# Design review: a minibinder against proteasome subunit beta

A tyrosine on a helix of proteasome subunit beta marks this binding site, offering a ring to pack against and polar atoms for hydrogen bonds. The binder is a helical miniprotein of 81 residues.

Target sequence: METILGIRGEDFAIVAAETTQARSIVVMKEDENKIHKINNSLVFATMGESGDTVQFTEFISKNIALYKMRNNYELSPKEAAHFTRKNLADYLRSRTPYQVNMMIAGYDEQTQKSALYFIDYLANSVEVKYSGQGYGAMFCQSIFDREYKNGLNQNEAYTILEHCVKEIQKRLVINQKNFKVAIVNKDGFKWMPDINAKNICN

Starting binder: SKYSRLGVFIALQVIDYGVPEKDLERFIKFNFRQQGQAENYDPNSDDVKLVREINRILKEEGKEAAYEKAKKVEDEVFADN

Co-folded model of the target and the binder:
């Protein structure tokens, strides 16, 4: 069962994705197929068919990089989300549709504002302050609604995600799940500490 | 097609996750809200009826039968666009 979560403040955006634990034999070098750094201001969290998630993300990443090289202009988070959604929609009409659900977290250097987008594999797209995908994310809704406040900082946002992961573990008959967490803000892309139910502060 | 992309999306997720009947209405509403359409939720809409029918097929006939129905509807929805 896959879950991705996202939350943003005014000038940062955070995504979290459940790690796929290999049976020690699967070639999962870095467990990065769910959280993908696109550039220093843009990160995707993905879920869905694993071959599709990697292929689609690489396609988008390469085209965004190419656009920057050709035009000397880095796409804003809004422009990148639009490009991503458009390409996903175009592939839906093809013989090889991608089954990729995602959240896109970005920091816009020109406005100094963050953005967070929810996109499903049917190319439905919504800009949000917080969201999630997957059955586990349903149980996070009340936590987000209760605890989110305009003007929250990065530490408060991370704490909300910890509460979400704890609730997911409690509600689902799933013993141990680890979430990788990534942030984008004015300082660029960074990994935050992993969230695991056993490591969550009380 | 009388169905939307959102209805198909929810139906596929119900199959993939095996959403229990006790959570089904909550799960449907959750997905409408996630897409910014909370005020458009209608328990009598064709989309909600589709999801409930798919869940019934899942429980009575299994995942494969439910996917067959969902895939047929998906093809209809995308043929319209």
């Amino acid at each position: 069962m896959e879950t991705i979560l996202g939350i943003r403040g005014e000038d940062f955006a955070i995504v979290a994705a459940e790690t796929t634990q290999a049976r020690s034999i699967v070639v999962m070098k870095e467990d990065e197929n769910k959280i993908h750094k696109i550039n220093n201001s843009l990160v995707f969290a993905t879920m869905g068919e694993s071959g599709d998630t990697v292929q689609f993300t690489e396609f988008i990443s390469k085209n965004i990089a190419l656009y920057k090289m050709r035009n000397n202009y880095e796409l804003s988070p809004k422009e990148a989300a639009h490009f991503t959604r458009k390409n996903l929609a175009d592939y839906l009409r093809s013989r090889t549709p991608y089954q990729v659900n995602m959240m896109i977290a970005g920091y816009d250097e020109q406005t100094q504002k963050s953005a967070l987008y929810f996109i499903d594999y049917l190319a439905n797209s919504v800009e949000v302050k917080y969201s999630g995908q997957g059955y586990g994310a349903m149980f996070c809704q009340s936590i987000f609604d209760r605890e989110y406040k305009n003007g929250l900082n990065q530490n408060e946002a991370y704490t909300i995600l910890e509460h979400c992961v704890k609730e997911i573990q409690k509600r689902l008959v799933i013993n141990q799940k680890n979430f990788k967490v990534a942030i984008v803000n004015k300082d660029g892309f960074k990994w935050m500490p992993d969230i695991n139910a056993k490591n969550i502060c009380n | 097609s009388k169905y939307s992309r959102l209805g198909v999306f929810i139906a596929l997720q119900v199959i993939d996750y095996g959403v229990p009947e006790k959570d089904l209405e909550r799960f449907i509403k959750f997905n409408f809200r996630q897409q910014g359409q909370a005020e458009n939720y209608d328990p009598n809409s064709d989309d909600v009826k589709l999801v409930r029918e798919i869940n019934r097929i899942l429980k009575e006939e299994g995942k494969e039968a439910a996917y067959e129905k969902a895939k047929k509807v998906e093809d209809e929805v995308f043929a319209d666009n």

All structures and binding outcomes here come from computation, and none has been measured. Each mutant is compared with the parent, meaning the best design up to that point. Substitutions are always in the binder.

## F27L

The F27L mutant should bind the target less avidly than the parent. F27, on binder helix 2, rests against target Y135 and M138, whereas leucine reaches only M138. Among other shifts, binder P20 also loses Y135, and binder F9 trades target D120 for N101. The ring probably helps seat Y135, and F27 stays.

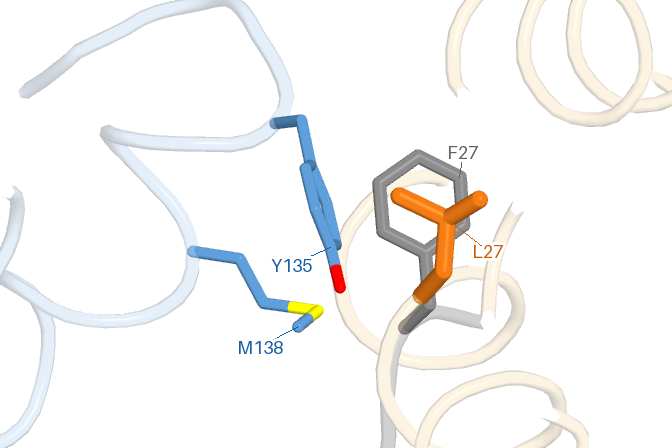
F27L beside target Y135 and M138, with the old side chain gray, the new one orange and target residues blue. The close-ups each come from a single predicted structure, whose polar contacts are dashed; only those that persist from model to model count as bonds in the text.

## D23S

Under D23S, predicted binding is far worse. D23, also on helix 2, hydrogen-bonds to target Y135 and touches M138. With serine the binder cannot be placed reliably, so there are no new contacts to inspect. A shorter, uncharged side chain may be unable to sustain that bond.

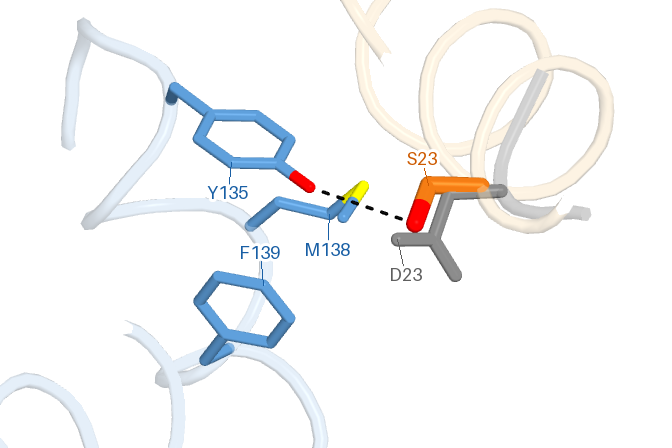
D23S with target Y135, M138 and F139.

## F78Y

The F78Y variant, set against the parent, is modelled as an equivalent binder. On helix 4, F78 meets target L92 and L122, while tyrosine keeps only L92. Neither the added hydroxyl nor the lost contact seems to matter much, and the parent is retained.

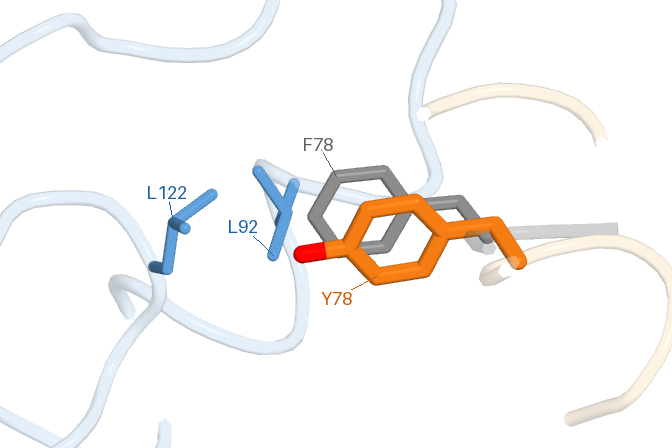
F78Y with target L92 and L122.

## R5T

R5T is predicted to be on par with the parent. In a binder loop, R5 lies near another positive charge, target R85. Threonine removes that pairing and hydrogen-bonds to target N124. Both changes look helpful, so the contacts do not explain the flat result. R5 stays.

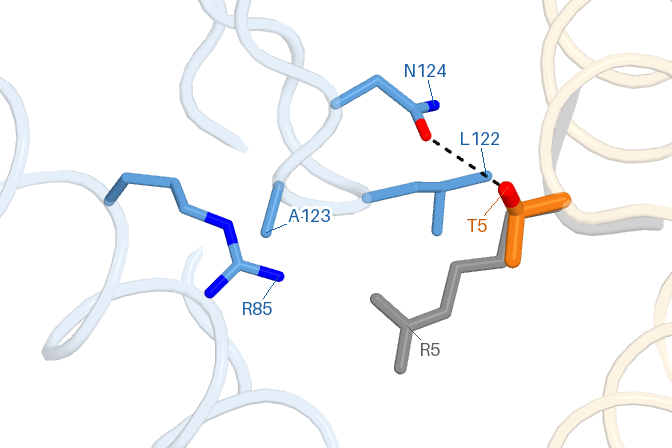
R5T with target R85, L122, A123 and N124.

## F9Y

Under F9Y, the interface is expected to become neither stronger nor weaker. F9, on helix 1, lies against target D120, Y121 and L122. Tyrosine gives up Y121 and adds a hydrogen bond to target Q133. The gain and loss may cancel, and the substitution is not carried forward.

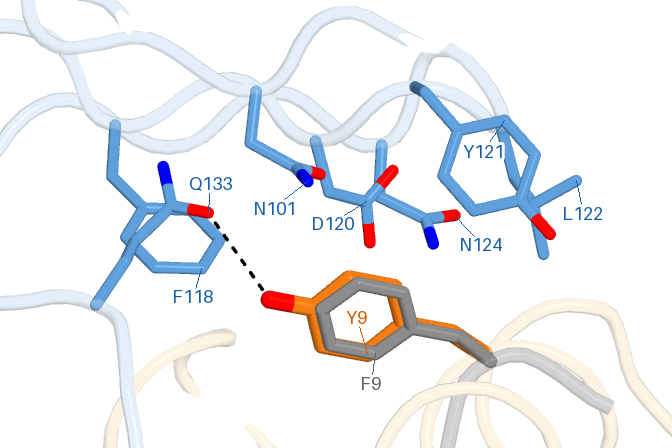
F9Y with target residues including D120, Y121, L122 and Q133.

## R33Y

The R33Y variant is computed to bind the target far worse. From helix 2, R33 forms a salt bridge with target D145 and leans on Q141. The mutant yields no trustworthy bound structure. Neutral tyrosine cannot replace the charge pair, which is a plausible cause, though its ring may also fit poorly.

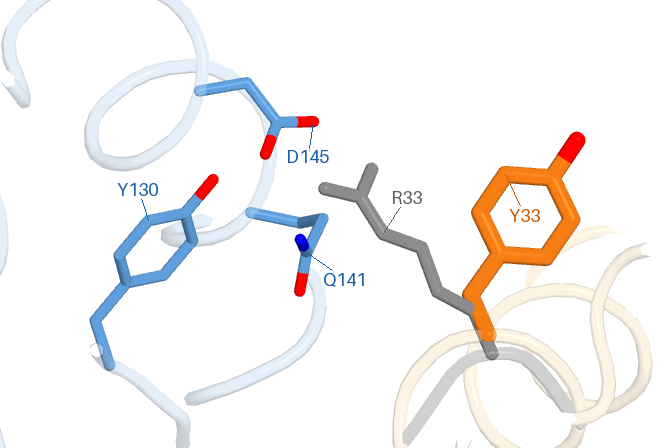
R33Y with target Y130, Q141 and D145.

## F30L

The F30L mutant is predicted to bind far less avidly than the parent. F30, on helix 2, covers A137, M138 and Q141 on a target helix. With leucine, the binder's position becomes uncertain. Leucine is still hydrophobic, so the patch appears to need the breadth of the ring.

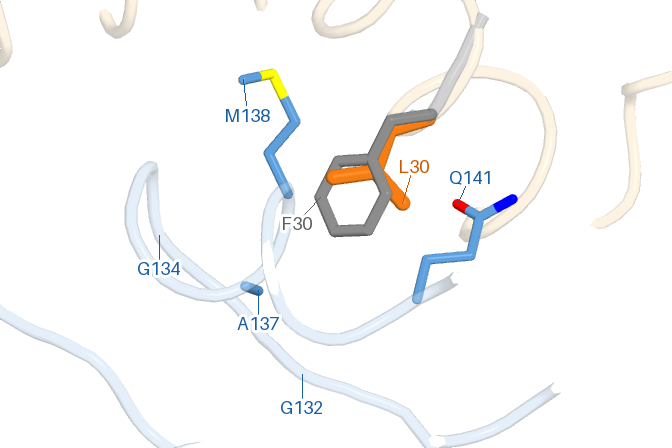
F30L with target residues including A137, M138 and Q141.

## L12Y

Under L12Y, modelled binding is essentially unaffected. Leucine and tyrosine both meet target Y121 from helix 1, while binder Q34 loses contact with target F118 in the mutant. The larger ring finds no additional partner, and the parent stands.

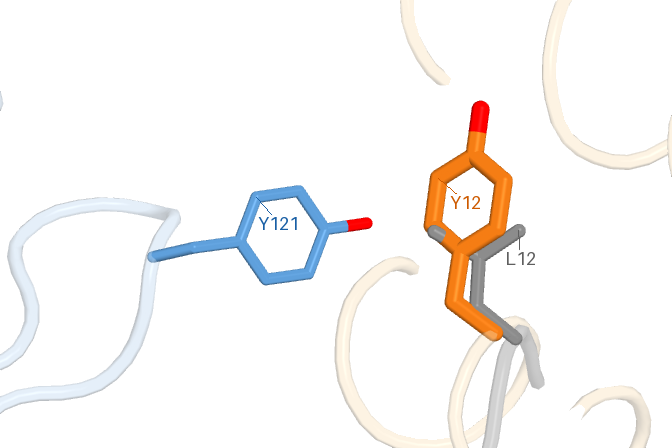
L12Y with target Y121.

## Y17Q

The Y17Q variant, set against the parent, is predicted to be a stronger binder. Y17, on helix 1, sits against target G134 and Y135. Glutamine preserves both contacts and adds a hydrogen bond to the Y135 backbone. Its slim, flexible amide probably reaches a main-chain partner that the rigid ring cannot. This mutant becomes the parent.

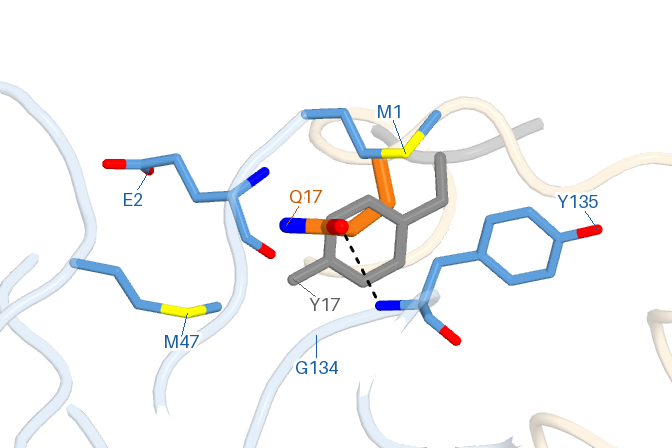
Y17Q with target M1, E2, M47, G134 and Y135.

## D23G

D23G is expected to make a far poorer binder than the new parent, where D23 hydrogen-bonds to target Y135 and nestles against both Y135 and M138. Glycine removes the side chain, and no dependable complex emerges. It may also loosen the helix, but the similar result with serine points to the missing carboxylate.

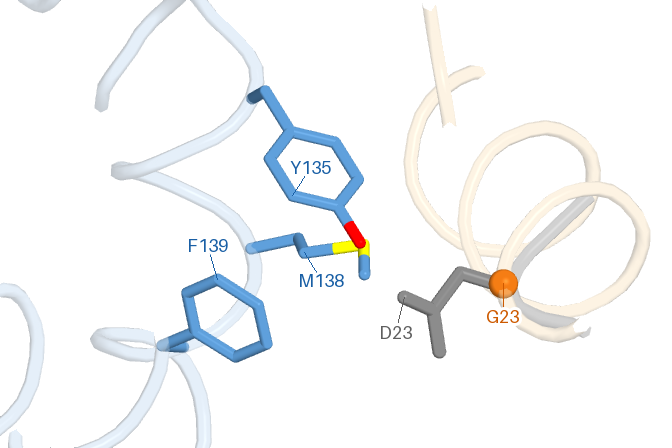
D23G with target Y135, M138 and F139.

## F30L, repeated

Under F30L, now combined with Y17Q, the predicted interface becomes far weaker. The parent's ring still spans target A137, M138 and Q141, and leucine again leaves the binding mode unresolved. The gain at binder position 17 evidently cannot compensate.

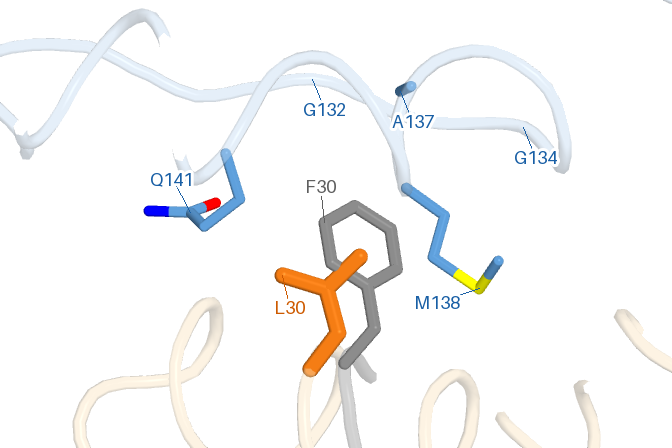
F30L with target G132, G134, A137, M138 and Q141.

## Q17W

The Q17W variant is modelled to bind the target far worse. Tryptophan keeps target G134 and picks up M1 and M47, but loses both the packing and the backbone hydrogen bond that glutamine has with Y135. Across the three residues tried here, engagement of Y135 seems to count for more than hydrophobic bulk. Q17 stays.

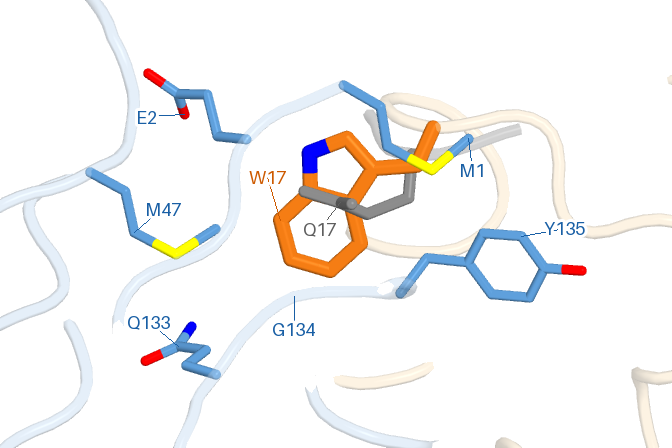
Q17W with target residues including M1, M47, G134 and Y135.

## F78L

The F78L mutant is expected to bind more avidly than the parent. Here F78 touches only target L92, and so does leucine. The differences lie elsewhere: binder R5 gains a hydrogen bond to the target L122 backbone, binder E74 meets target Y121, and binder F9 trades target Y121 and L122 for F118.

Since tyrosine at position 78 brings no gain, the smaller side chain may be what lets nearby residues settle differently. Y17Q+F78L becomes the parent.

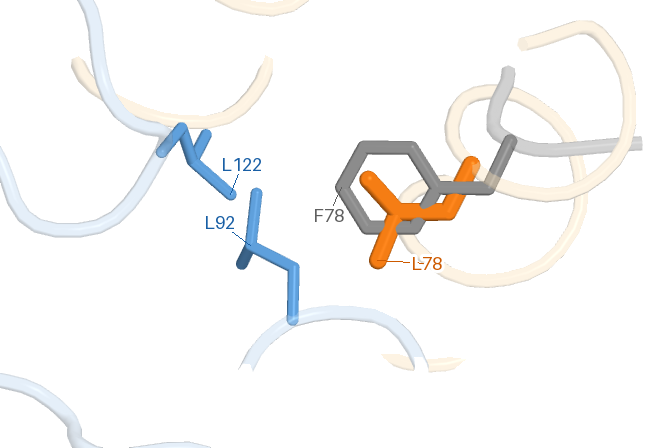
F78L with target L92 and L122.

## F9D

F9D is predicted to make a poorer binder than the parent. F9 now lies against target F118 and D120. Aspartate loses F118 and puts a negative charge beside D120, while binder Q17 loses a hydrogen bond it has in this parent to the target E2 backbone. Repulsion and lost ring packing probably both contribute, consistent with the tolerance for tyrosine. F9 stays.

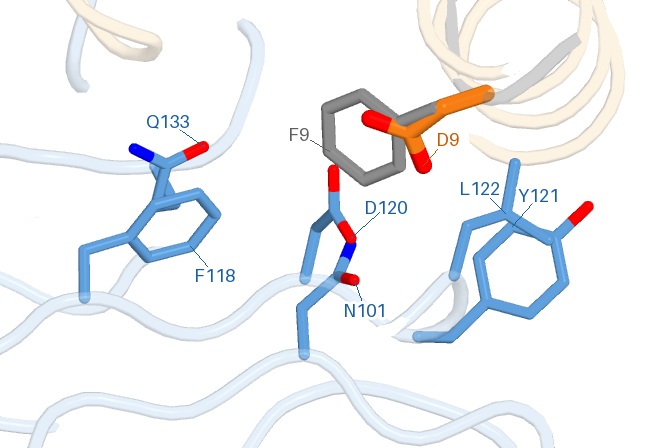
F9D with target residues including F118, D120, Y121 and L122.

## F30V

Under F30V, the computed interface becomes far weaker. The ring that covers target A137, M138 and Q141 gives way to a short, branched side chain, and no reliable placement results. As with leucine, too little coverage is the likely cause. Valine is also less comfortable in a helix.

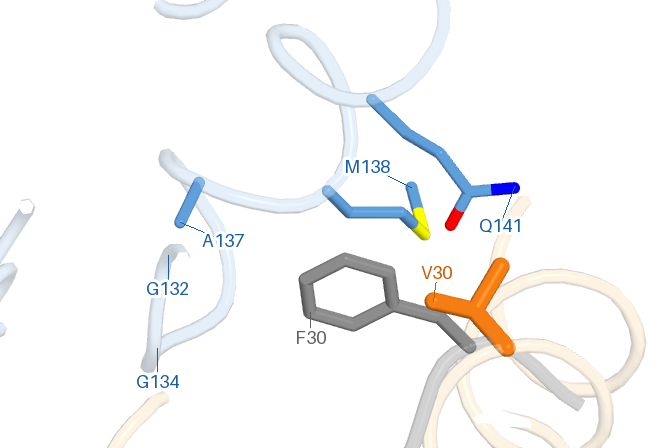
F30V laid onto the parent's pose, with target residues including A137, M138 and Q141.

## L12Q

The L12Q variant, set against the parent, is modelled as a stronger binder. Glutamine touches target Y121 as leucine does, with no new hydrogen bond. Elsewhere, binder F9 regains target Y121 and binder Q34 regains target F118. The benefit may be indirect, since the contact at position 12 does not explain it. The substitution is kept.

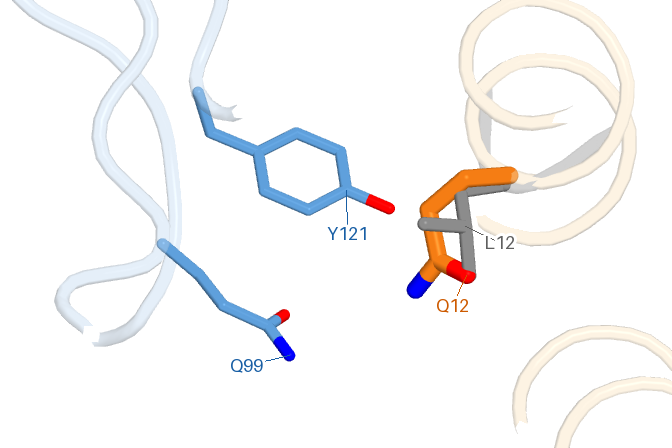
L12Q with target Q99 and Y121.

## L12Q+Y17Q+F78L

The best design of the series is L12Q+Y17Q+F78L. It is predicted to bind far better than the starting binder, and its interface is modelled with confidence.

Final binder: SKYSRLGVFIAQQVIDQGVPEKDLERFIKFNFRQQGQAENYDPNSDDVKLVREINRILKEEGKEAAYEKAKKVEDEVLADN

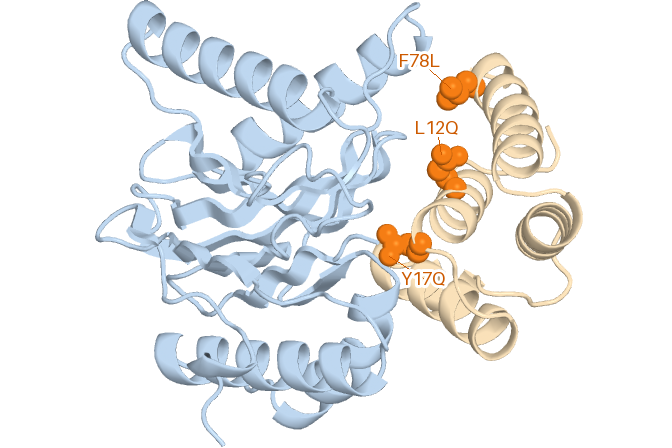
The whole complex, with the target pale blue, the binder pale orange and the L12Q+Y17Q+F78L side chains as orange spheres.

## What this target wants from a binder

The predictions favor an interface carried by binder helix 2. It needs aspartate at 23 to hydrogen-bond with target Y135, phenylalanines at 27 and 30 to cover the surface around target M138, and arginine at 33 to pair with target D145. Binder Q34 and Q35 add hydrogen bonds to the target's strands, but their importance is untested.

On helix 1, the predictions favor glutamine at 17, within reach of the target backbone at Y135 and E2, an aromatic ring at 9, and glutamine at 12 beside target Y121. On helix 4, leucine at 78 is preferred to a ring against target L92. Position 5 accepts arginine or threonine, although that comparison predates R5's bond to target L122.

The changes to avoid are smaller side chains at binder positions 23, 27 and 30, tyrosine in place of the charge at 33, tryptophan at 17, and an acid at 9 next to target D120.